Antibody Fv variants against a bacterial UPF0033 protein

The target was a small bacterial UPF0033 domain-containing protein. Its site spanned the N-terminal segment, several strands, one face of a helix and the loop after it, mixing many charged side chains with patches of nonpolar surface. All structures and binding effects described here were computed, and none was measured.

Target sequence: MSREIRVDKILDVKGLSCPGPTVLTMKALEGMKKGKVLQVIANDTSTRLAIPSLCMNTGYELLEFREDEGTLYFFIKS

Starting Fv: VH: QVQLVQSGAEVKKPGASVKVSCKASGYTFTHDEINWVRQAPGQGLEWMGDIDADDGDTQYDKKFQGRVTMTRDTSISTAYMELSRLRSDDTAVYYCARQQATRFHSYMDMVWGQGTTVTVSS VL: DIQMTQSPSFLSASVGDRVTITCRASQGISRSLAWYQQKPEKAPKRLIYAASNLESGVPSRFSGSGSGTEFTLTISSLQPEDFATYYCQQDFGPGVTFGQGTKLEIK

Backbone model:
């Protein structure tokens, strides 16, 4: 059985490099109702550390991180 | 099957209020956002706001802030949009629309109600 | 507020033509853009989400591209059922904004 994460909004930031993905992730989360799930899709390897650090520093919950063939997926509870 | 069925056409005078209902069937009325979009005759689509079916949390476009109230009754799987202090330029078709929460490996199409015509005339 | 501007507002074309509709956002929205098709007296139908992802059941002649502030919808070979009004829509937030629409008619 595959595990599924509810997603309420998708933010695709592939092709952007630091600080673009982090800045846009913050802006997207600030515009969301609380308790929703943002899926961030990135391919800048710096996001592997930067987005989890953003979540830790802001208090947004990082529900899951997945990586598949150079694409990074972050599921963040707003 | 998933459906949204809206209440029937309304004719109102300026200054009145209208309350449009949107009943969901074929799924659980939870984990949804119900969006309200209107379209004046011959004009484009205009987003009015949304409501979370679970907790009733709302977000309104600035144009309608103070005149619109969105509510829901989970016991009958129905969302409502009420627009007050109606003007003739509020004449439009009002749609409800939902997207079931997307899971990583599955997406569902948006489902739209059939639309409710509201006519505001003096 | 994020403003969405479509170009052109009106387009006349023949069956078999390749058509392109553009949409410009007043500020960067990454790829948080959808395309809708609406036929007279019908509710809109979403064709594309996240700028380039085709909805299930939508013909492959439809495609979307762009990111940031500039986006395009392309129909590679126009069919009779494609004559409709097309809207772009941002959902980067806060809230949602539609473009003014592009009416595609038979030449």
């Amino acid at each position: 059985m595959s595990r599924e994460i509810r997603v309420d909004k998708i933010l695709d930031v592939k092709g952007l490099s630091c600080p673009g993905p982090t800045v846009l992730t913050m802006k997207a989360l600030e515009g969301m109702k609380k308790g929703k799930v943002l899926q961030v899709i990135a391919n800048d390897t710096s996001t592997r550390l930067a987005i989890p650090s953003l979540c830790m520093n802001t208090g947004y919950e990082l529900l899951e991180f997945r990586e598949d063939e150079g694409t990074l997926y972050f599921f963040i509870k707003s | 099957q998933v459906q949204l069925v809206q209440s029937g056409a309304e004719v109102k005078k300026p200054g009145a209020s209208v309350k449009v209902s949107c009943k969901a069937s074929g799924y659980t009325f939870t984990h949804d956002e119900i969006n309200w979009v209107r379209q004046a005759p011959g004009q484009g689509l205009e987003w009015m706001g949304d409501i979370d079916a679970d907790d009733g949390d709302t977000q309104y476009d600035k144009k309608f802030q103070g005149r619109v109230t969105m509510t829901r009754d989970t016991s009958i799987s129905t969302a409502y949009m009420e627009l007050s202090r109606l003007r003739s330029d509020d004449t439009a078709v009002y749609y409800c629309a939902r997207q079931q929460a997307t899971r990583f490996h599955s997406y569902m199409d948006m489902v739209w109600g059939q639309g409710t015509t509201v006519t505001v005339s003096s | 507020d994020i403003q969405m501007t479509q170009s052109p507002s009106f387009l006349s074309a023949s069956v078999g033509d390749r058509v392109t509709i553009t949409c410009r956002a007043s500020q960067g929205i990454s790829r948080s853009l959808a395309w809708y098709q609406q036929k007279p007296e019908k509710a809109p139908k979403r064709l594309i989400y996240a700028a380039s992802n085709l909805e299930s059941g939508v013909p492959s002649r439809f495609s979307g591209s762009g990111s940031g502030t500039e986006f395009t919808l392309t129909i590679s070979s126009l069919q009779p059922e494609d004559f409709a009004t097309y809207y772009c829509q941002q959902d980067f937030g806060p809230g949602v904004t539609f473009g003014q629409g592009t009416k595609l008619e038979i030449k």

Binder residues are labelled heavy or light and numbered sequentially along each chain, without an antibody numbering scheme. In the starting model, acidic residues of CDR-H1 and CDR-H2 paired with target Arg6, Lys33 and Lys36. Heavy Phe104 rested on the target's strands, light Phe92 lay against its helix, and CDR-L1 met target Asp12. This Fv served as the first running best.

1. Light P94L was predicted to be harmful. The CDR-L3 proline had only grazed target Gly31, yet the leucine design could not be placed reliably on the target. So small a contact hardly explained the result, although proline's rigid ring may have helped to shape the loop.

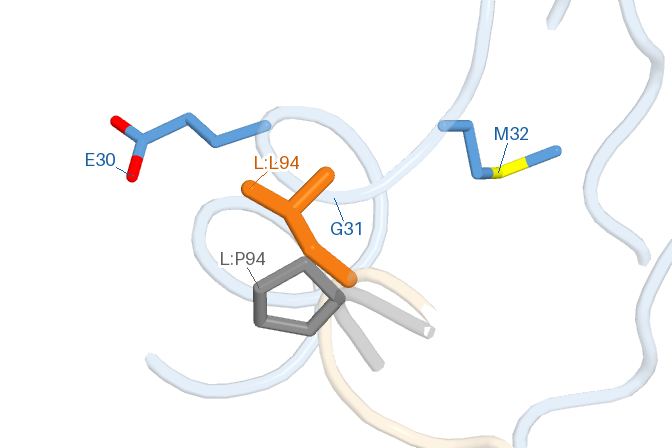
Light P94L, with the old side chain in gray, the new one in orange, and target Glu30, Gly31 and Met32 in blue. In every panel, a dashed line is a polar contact in that particular model; the description keeps to bonds found in a majority of the models.

2. The calculation disfavored light R31H. In CDR-L1, the arginine had lain against target Asp12 and formed a salt bridge with it. Histidine, which is shorter and mostly neutral, probably could not maintain that pairing, and no dependable binding pose emerged.

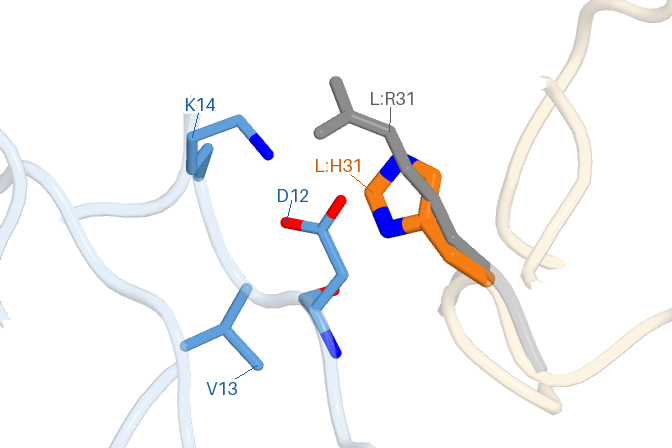
Light R31H beside target Asp12, Val13 and Lys14.

3. Heavy Y107N was predicted to be harmless, but it offered no gain and was not kept. The CDR-H3 tyrosine had brushed target Ile10, whereas asparagine made no lasting contact. Elsewhere, a backbone hydrogen bond from heavy His31 to target Arg6 disappeared. The aromatic ring seemed to contribute little.

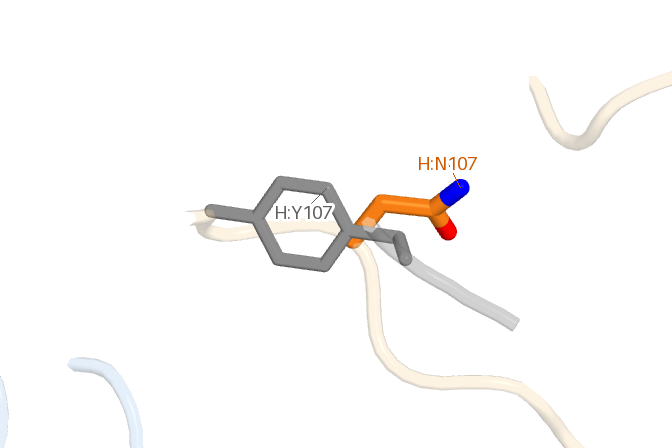
Heavy Y107N, with the old binder laid onto the new pose and no target residue near enough to draw.

4. The swap heavy D32E left predicted binding about the same and was set aside. Both aspartate and glutamate made only glancing contact with target Arg6 from this CDR-H1 position. The charge was conserved, and the extra methylene brought no new interaction.

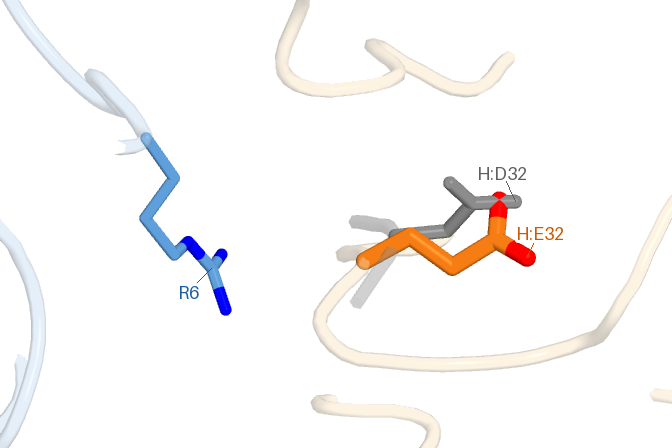
Heavy D32E next to target Arg6.

5. Light R31K was expected to reduce affinity. Arginine's packing and salt bridge with target Asp12 gave way to an uncertain pose, even though lysine kept the positive charge. This suggested that the contact also depended on arginine's reach or on its flat guanidinium group, which can offer a carboxylate two hydrogen bonds.

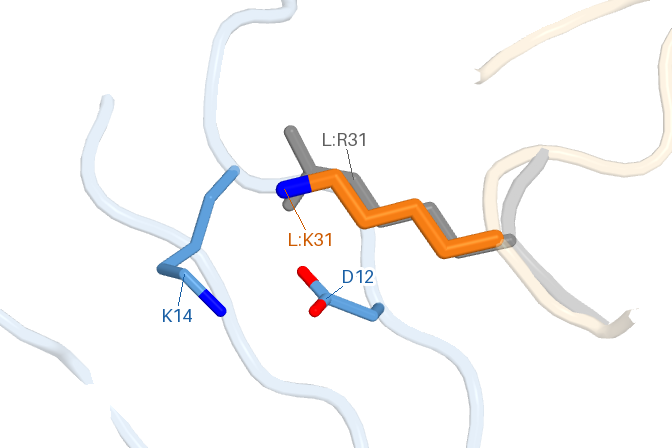
Light R31K with target Asp12 and Lys14.

6. Light R31Y was disfavored by the calculation, and the model settled on no trustworthy complex. Tyrosine has bulk and a hydrogen-bonding hydroxyl, but no charge with which to replace the salt bridge to target Asp12. Like histidine and lysine, it apparently lacked arginine's combination of shape and charge.

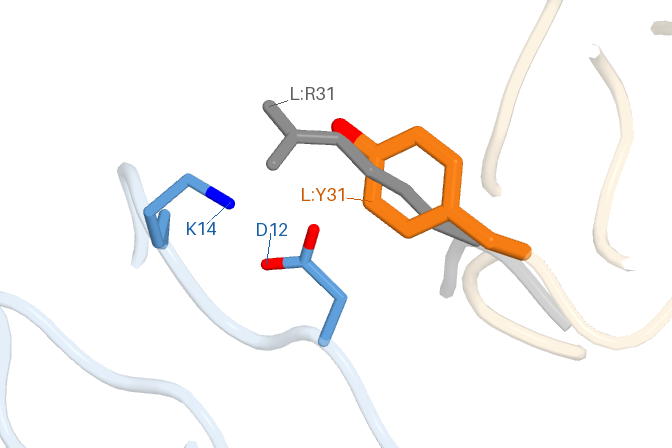
Light R31Y with target Asp12 and Lys14.

7. For heavy F104S, the predicted effect was harmful. The CDR-H3 phenylalanine had rested against target Arg66, Tyr73 and Phe75, and with the small, polar serine the binder's placement became uncertain. Lost packing may have contributed, though this design alone could not show that a ring was required.

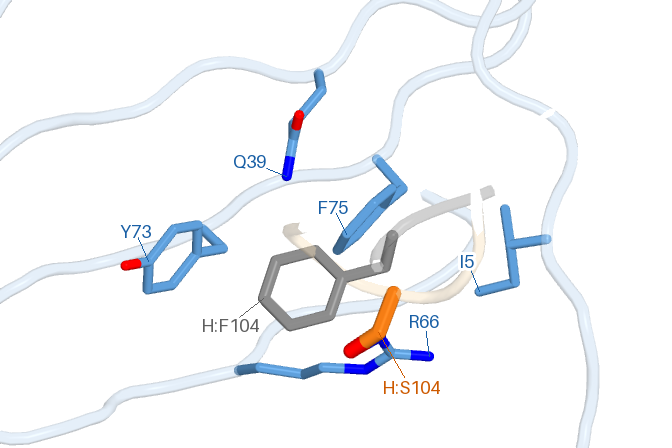
Heavy F104S among target Ile5, Gln39, Arg66, Tyr73 and Phe75.

8. Light S30A was predicted to be helpful, and this design became the running best. The CDR-L1 serine had hydrogen-bonded to the backbone of target Asp12, while alanine sat lightly against target Leu11, Asp12, Val13 and Leu24. Elsewhere, heavy Asp55 gained a salt bridge with target Lys36, and light Pro94 settled onto target Gly31. A methyl group may have suited these largely nonpolar neighbors better than a hydroxyl.

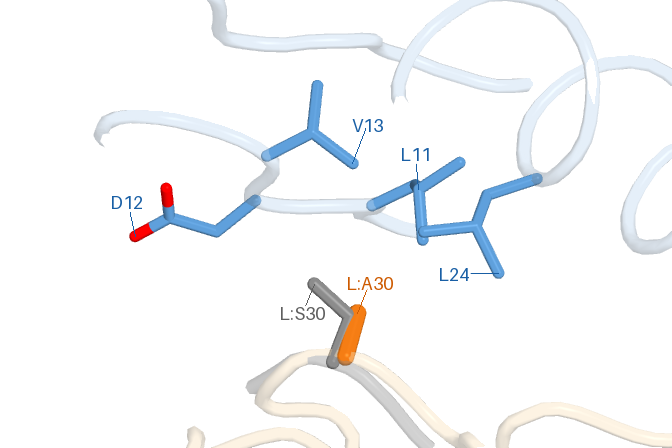
Light S30A among target Leu11, Asp12, Val13 and Leu24.

9. Heavy D50W, made with light Ala30 in place, was expected to reduce affinity. The CDR-H2 aspartate had formed a salt bridge with target Lys33, but tryptophan found no stable partner and the binder shifted. Heavy Glu33 and Asp57 lost their bonds to that lysine, and heavy Asp55 lost its bridge to target Lys36. A bulky, neutral ring appeared to unsettle the whole acidic cluster.

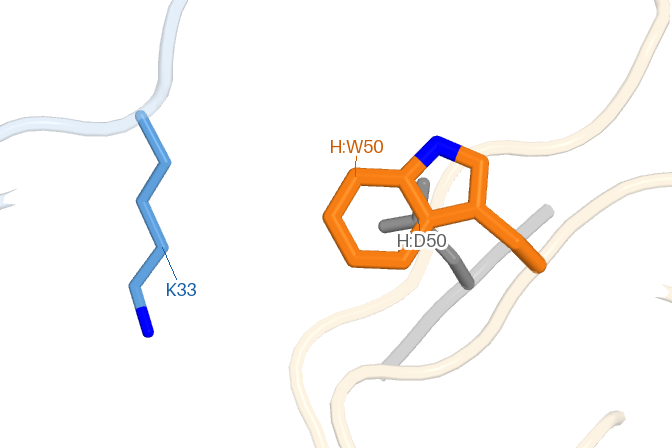
Heavy D50W near target Lys33.

10. The calculation was indifferent to heavy F104Y, so phenylalanine stayed. Tyrosine preserved the packing against target Arg66 and Phe75 and added a hydrogen bond to that arginine. Heavy Arg103 also gained one to the backbone of target Arg3. These bonds may have done little more than replace bonds to water.

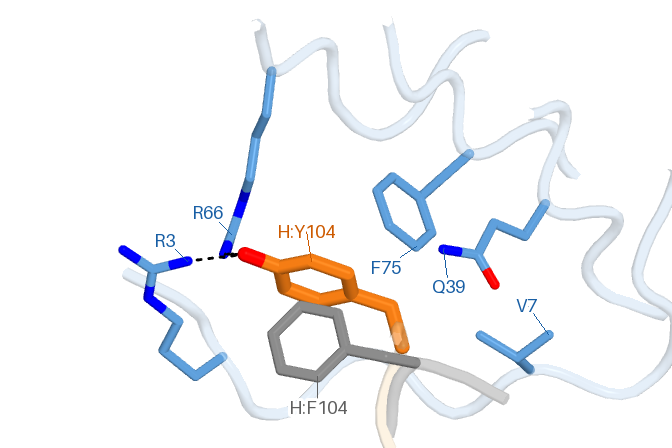
Heavy F104Y with target Arg3, Val7, Gln39, Arg66 and Phe75.

11. Light G93D was predicted to be harmful. Glycine and aspartate both only skimmed target Lys9, but the neighboring light Phe92 lost its packing against target Ala28. Glycine permits backbone angles that other residues resist, so adding a side chain may have distorted CDR-L3.

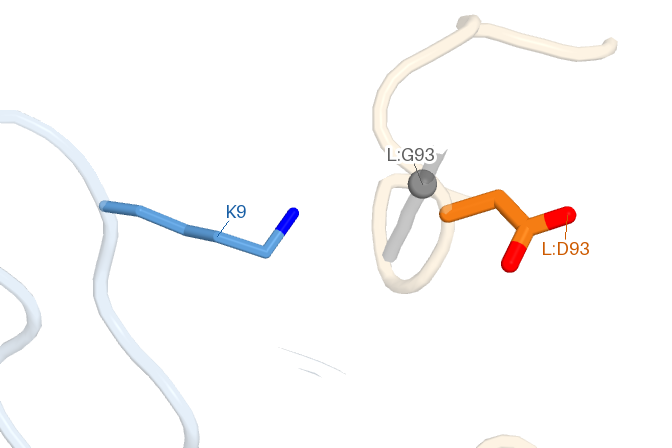
Light G93D beside target Lys9.

12. Heavy F104T came out as harmless in the prediction, with no advantage to carry forward. Threonine gave up the ring's packing on target Arg66 and Phe75 for faint contacts with target Arg3, Glu4 and Ile5. Meanwhile, heavy Met108 came to rest on target Asp8 and Ile10, which perhaps compensated. The ring was thus dispensable here. Serine had been tried before light S30A, so the two small residues were not strictly comparable.

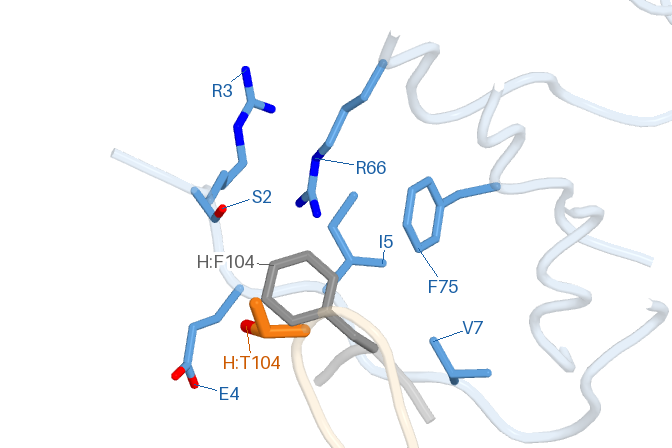
Heavy F104T with target Arg3, Glu4, Ile5, Arg66 and Phe75 among the residues drawn.

13. Heavy Y107K was expected to enhance affinity, and it joined light S30A in the running best. Neither tyrosine nor lysine held a steady contact with the target. The gains lay elsewhere in CDR-H3, where heavy Arg103 packed against target Ile5 and formed a salt bridge with target Glu64, and heavy Met108 met target Ile10. The effect was probably indirect, through the loop's conformation. Asparagine had brought no gain earlier, so simply removing the ring seemed an incomplete explanation.

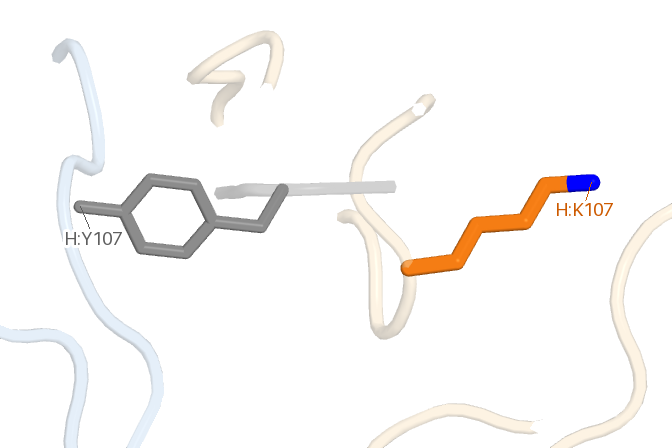
Heavy Y107K, with the old binder laid onto the new pose and no target residue within drawing range.

14. Light G93S was strongly disfavored by the calculation. Where glycine had grazed target Lys9, serine pressed against target Gly31, and the salt bridge between heavy Arg103 and target Glu64 was lost. Both a charged and a small neutral replacement had now fared worse, consistent with a need for glycine's backbone freedom or minimal size.

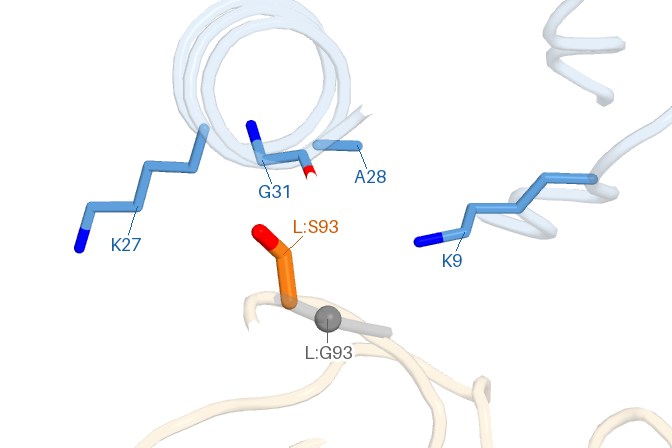
Light G93S with target Lys9, Lys27, Ala28 and Gly31.

15. Heavy D52Y was predicted to be harmful. The CDR-H2 aspartate had packed against target Lys36 and formed a salt bridge with it, whereas tyrosine lay against target Asp8 and Lys36 without charge pairing. Target Lys33 gained a backbone hydrogen bond from heavy Thr58, but lost one from heavy Asp57, along with its salt bridges to heavy Glu33 and Asp50. The added packing apparently could not repay the damage to this network.

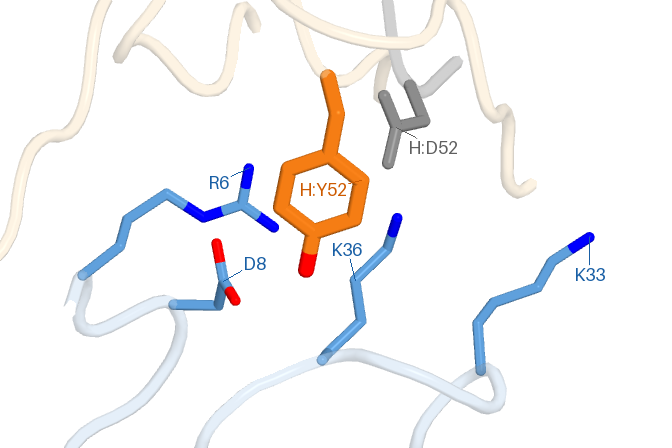
Heavy D52Y among target Arg6, Asp8, Lys33 and Lys36.

16. The calculation favored heavy S106D, which was added to the running best. Serine and aspartate alike made only marginal contact with target Ile10 from CDR-H3. Farther away, heavy His31 gained packing against target Arg6, and heavy Gln59 against target Lys33. The local contacts did not explain the gain, though a change in loop shape or attraction to the site's many basic residues was plausible.

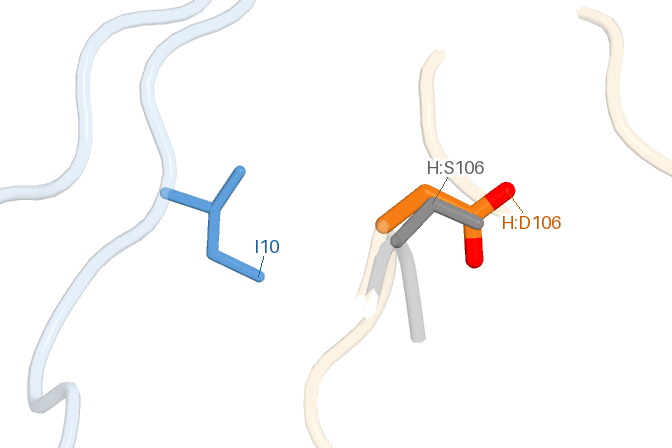
Heavy S106D next to target Ile10.

17. Heavy D52Y, repeated with heavy Asp106 present, was expected to reduce affinity sharply. In this background the aspartate had bridged both target Arg6 and Lys36, despite the like charge of target Asp8 nearby. Tyrosine again packed against target Asp8 and Lys36, and heavy Glu33, Asp50 and Asp57 again lost their bonds to target Lys33. The larger penalty may have reflected the removal of two direct salt bridges instead of one.

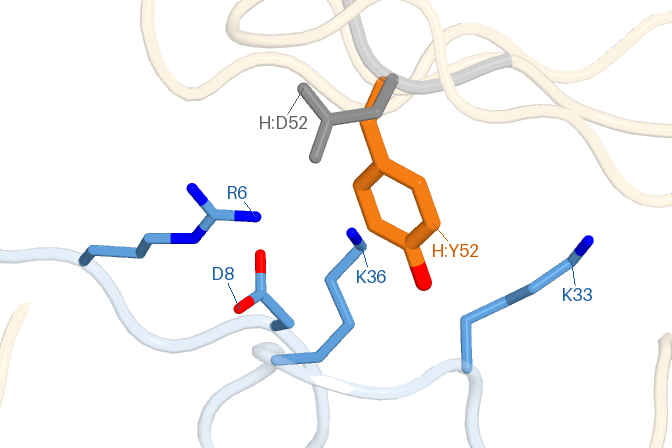
Heavy D52Y with target Arg6, Asp8, Lys33 and Lys36.

The best overall was design 16, carrying light S30A, heavy Y107K and heavy S106D. It ranked far above the start in predicted binding, and its interface was modelled with confidence.

Final Fv: VH: QVQLVQSGAEVKKPGASVKVSCKASGYTFTHDEINWVRQAPGQGLEWMGDIDADDGDTQYDKKFQGRVTMTRDTSISTAYMELSRLRSDDTAVYYCARQQATRFHDKMDMVWGQGTTVTVSS VL: DIQMTQSPSFLSASVGDRVTITCRASQGIARSLAWYQQKPEKAPKRLIYAASNLESGVPSRFSGSGSGTEFTLTISSLQPEDFATYYCQQDFGPGVTFGQGTKLEIK

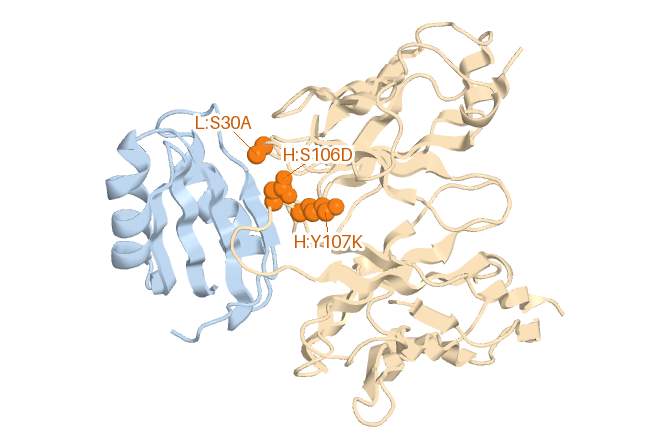
The whole final complex, with the target in pale blue, the binder in pale orange, and the side chains changed by light S30A, heavy Y107K and heavy S106D as orange spheres.

The predictions favored a binder that met target Arg6, Lys33 and Lys36 with a cluster of carboxylates: heavy Glu33, Asp50, Asp52, Asp54, Asp55 and Asp57. On the light chain, they favored arginine at 31 to pair with target Asp12, alanine at 30, and glycine and proline at 93 and 94, beside the light Phe92 ring that lay on the target helix. In CDR-H3, heavy Arg103 reached target Ile5, Glu64 and Phe75, and heavy Met108 covered target Asp8 and Ile10. Aspartate at heavy 106 and lysine at heavy 107 were preferred despite little or no direct contact, while heavy 104 accepted phenylalanine, tyrosine or threonine. The calculations argued against bulky aromatics at heavy 50 or 52, against replacing light Arg31 even with lysine, against a side chain at light 93 or leucine at light 94, and, at least in the starting background, against serine at heavy 104.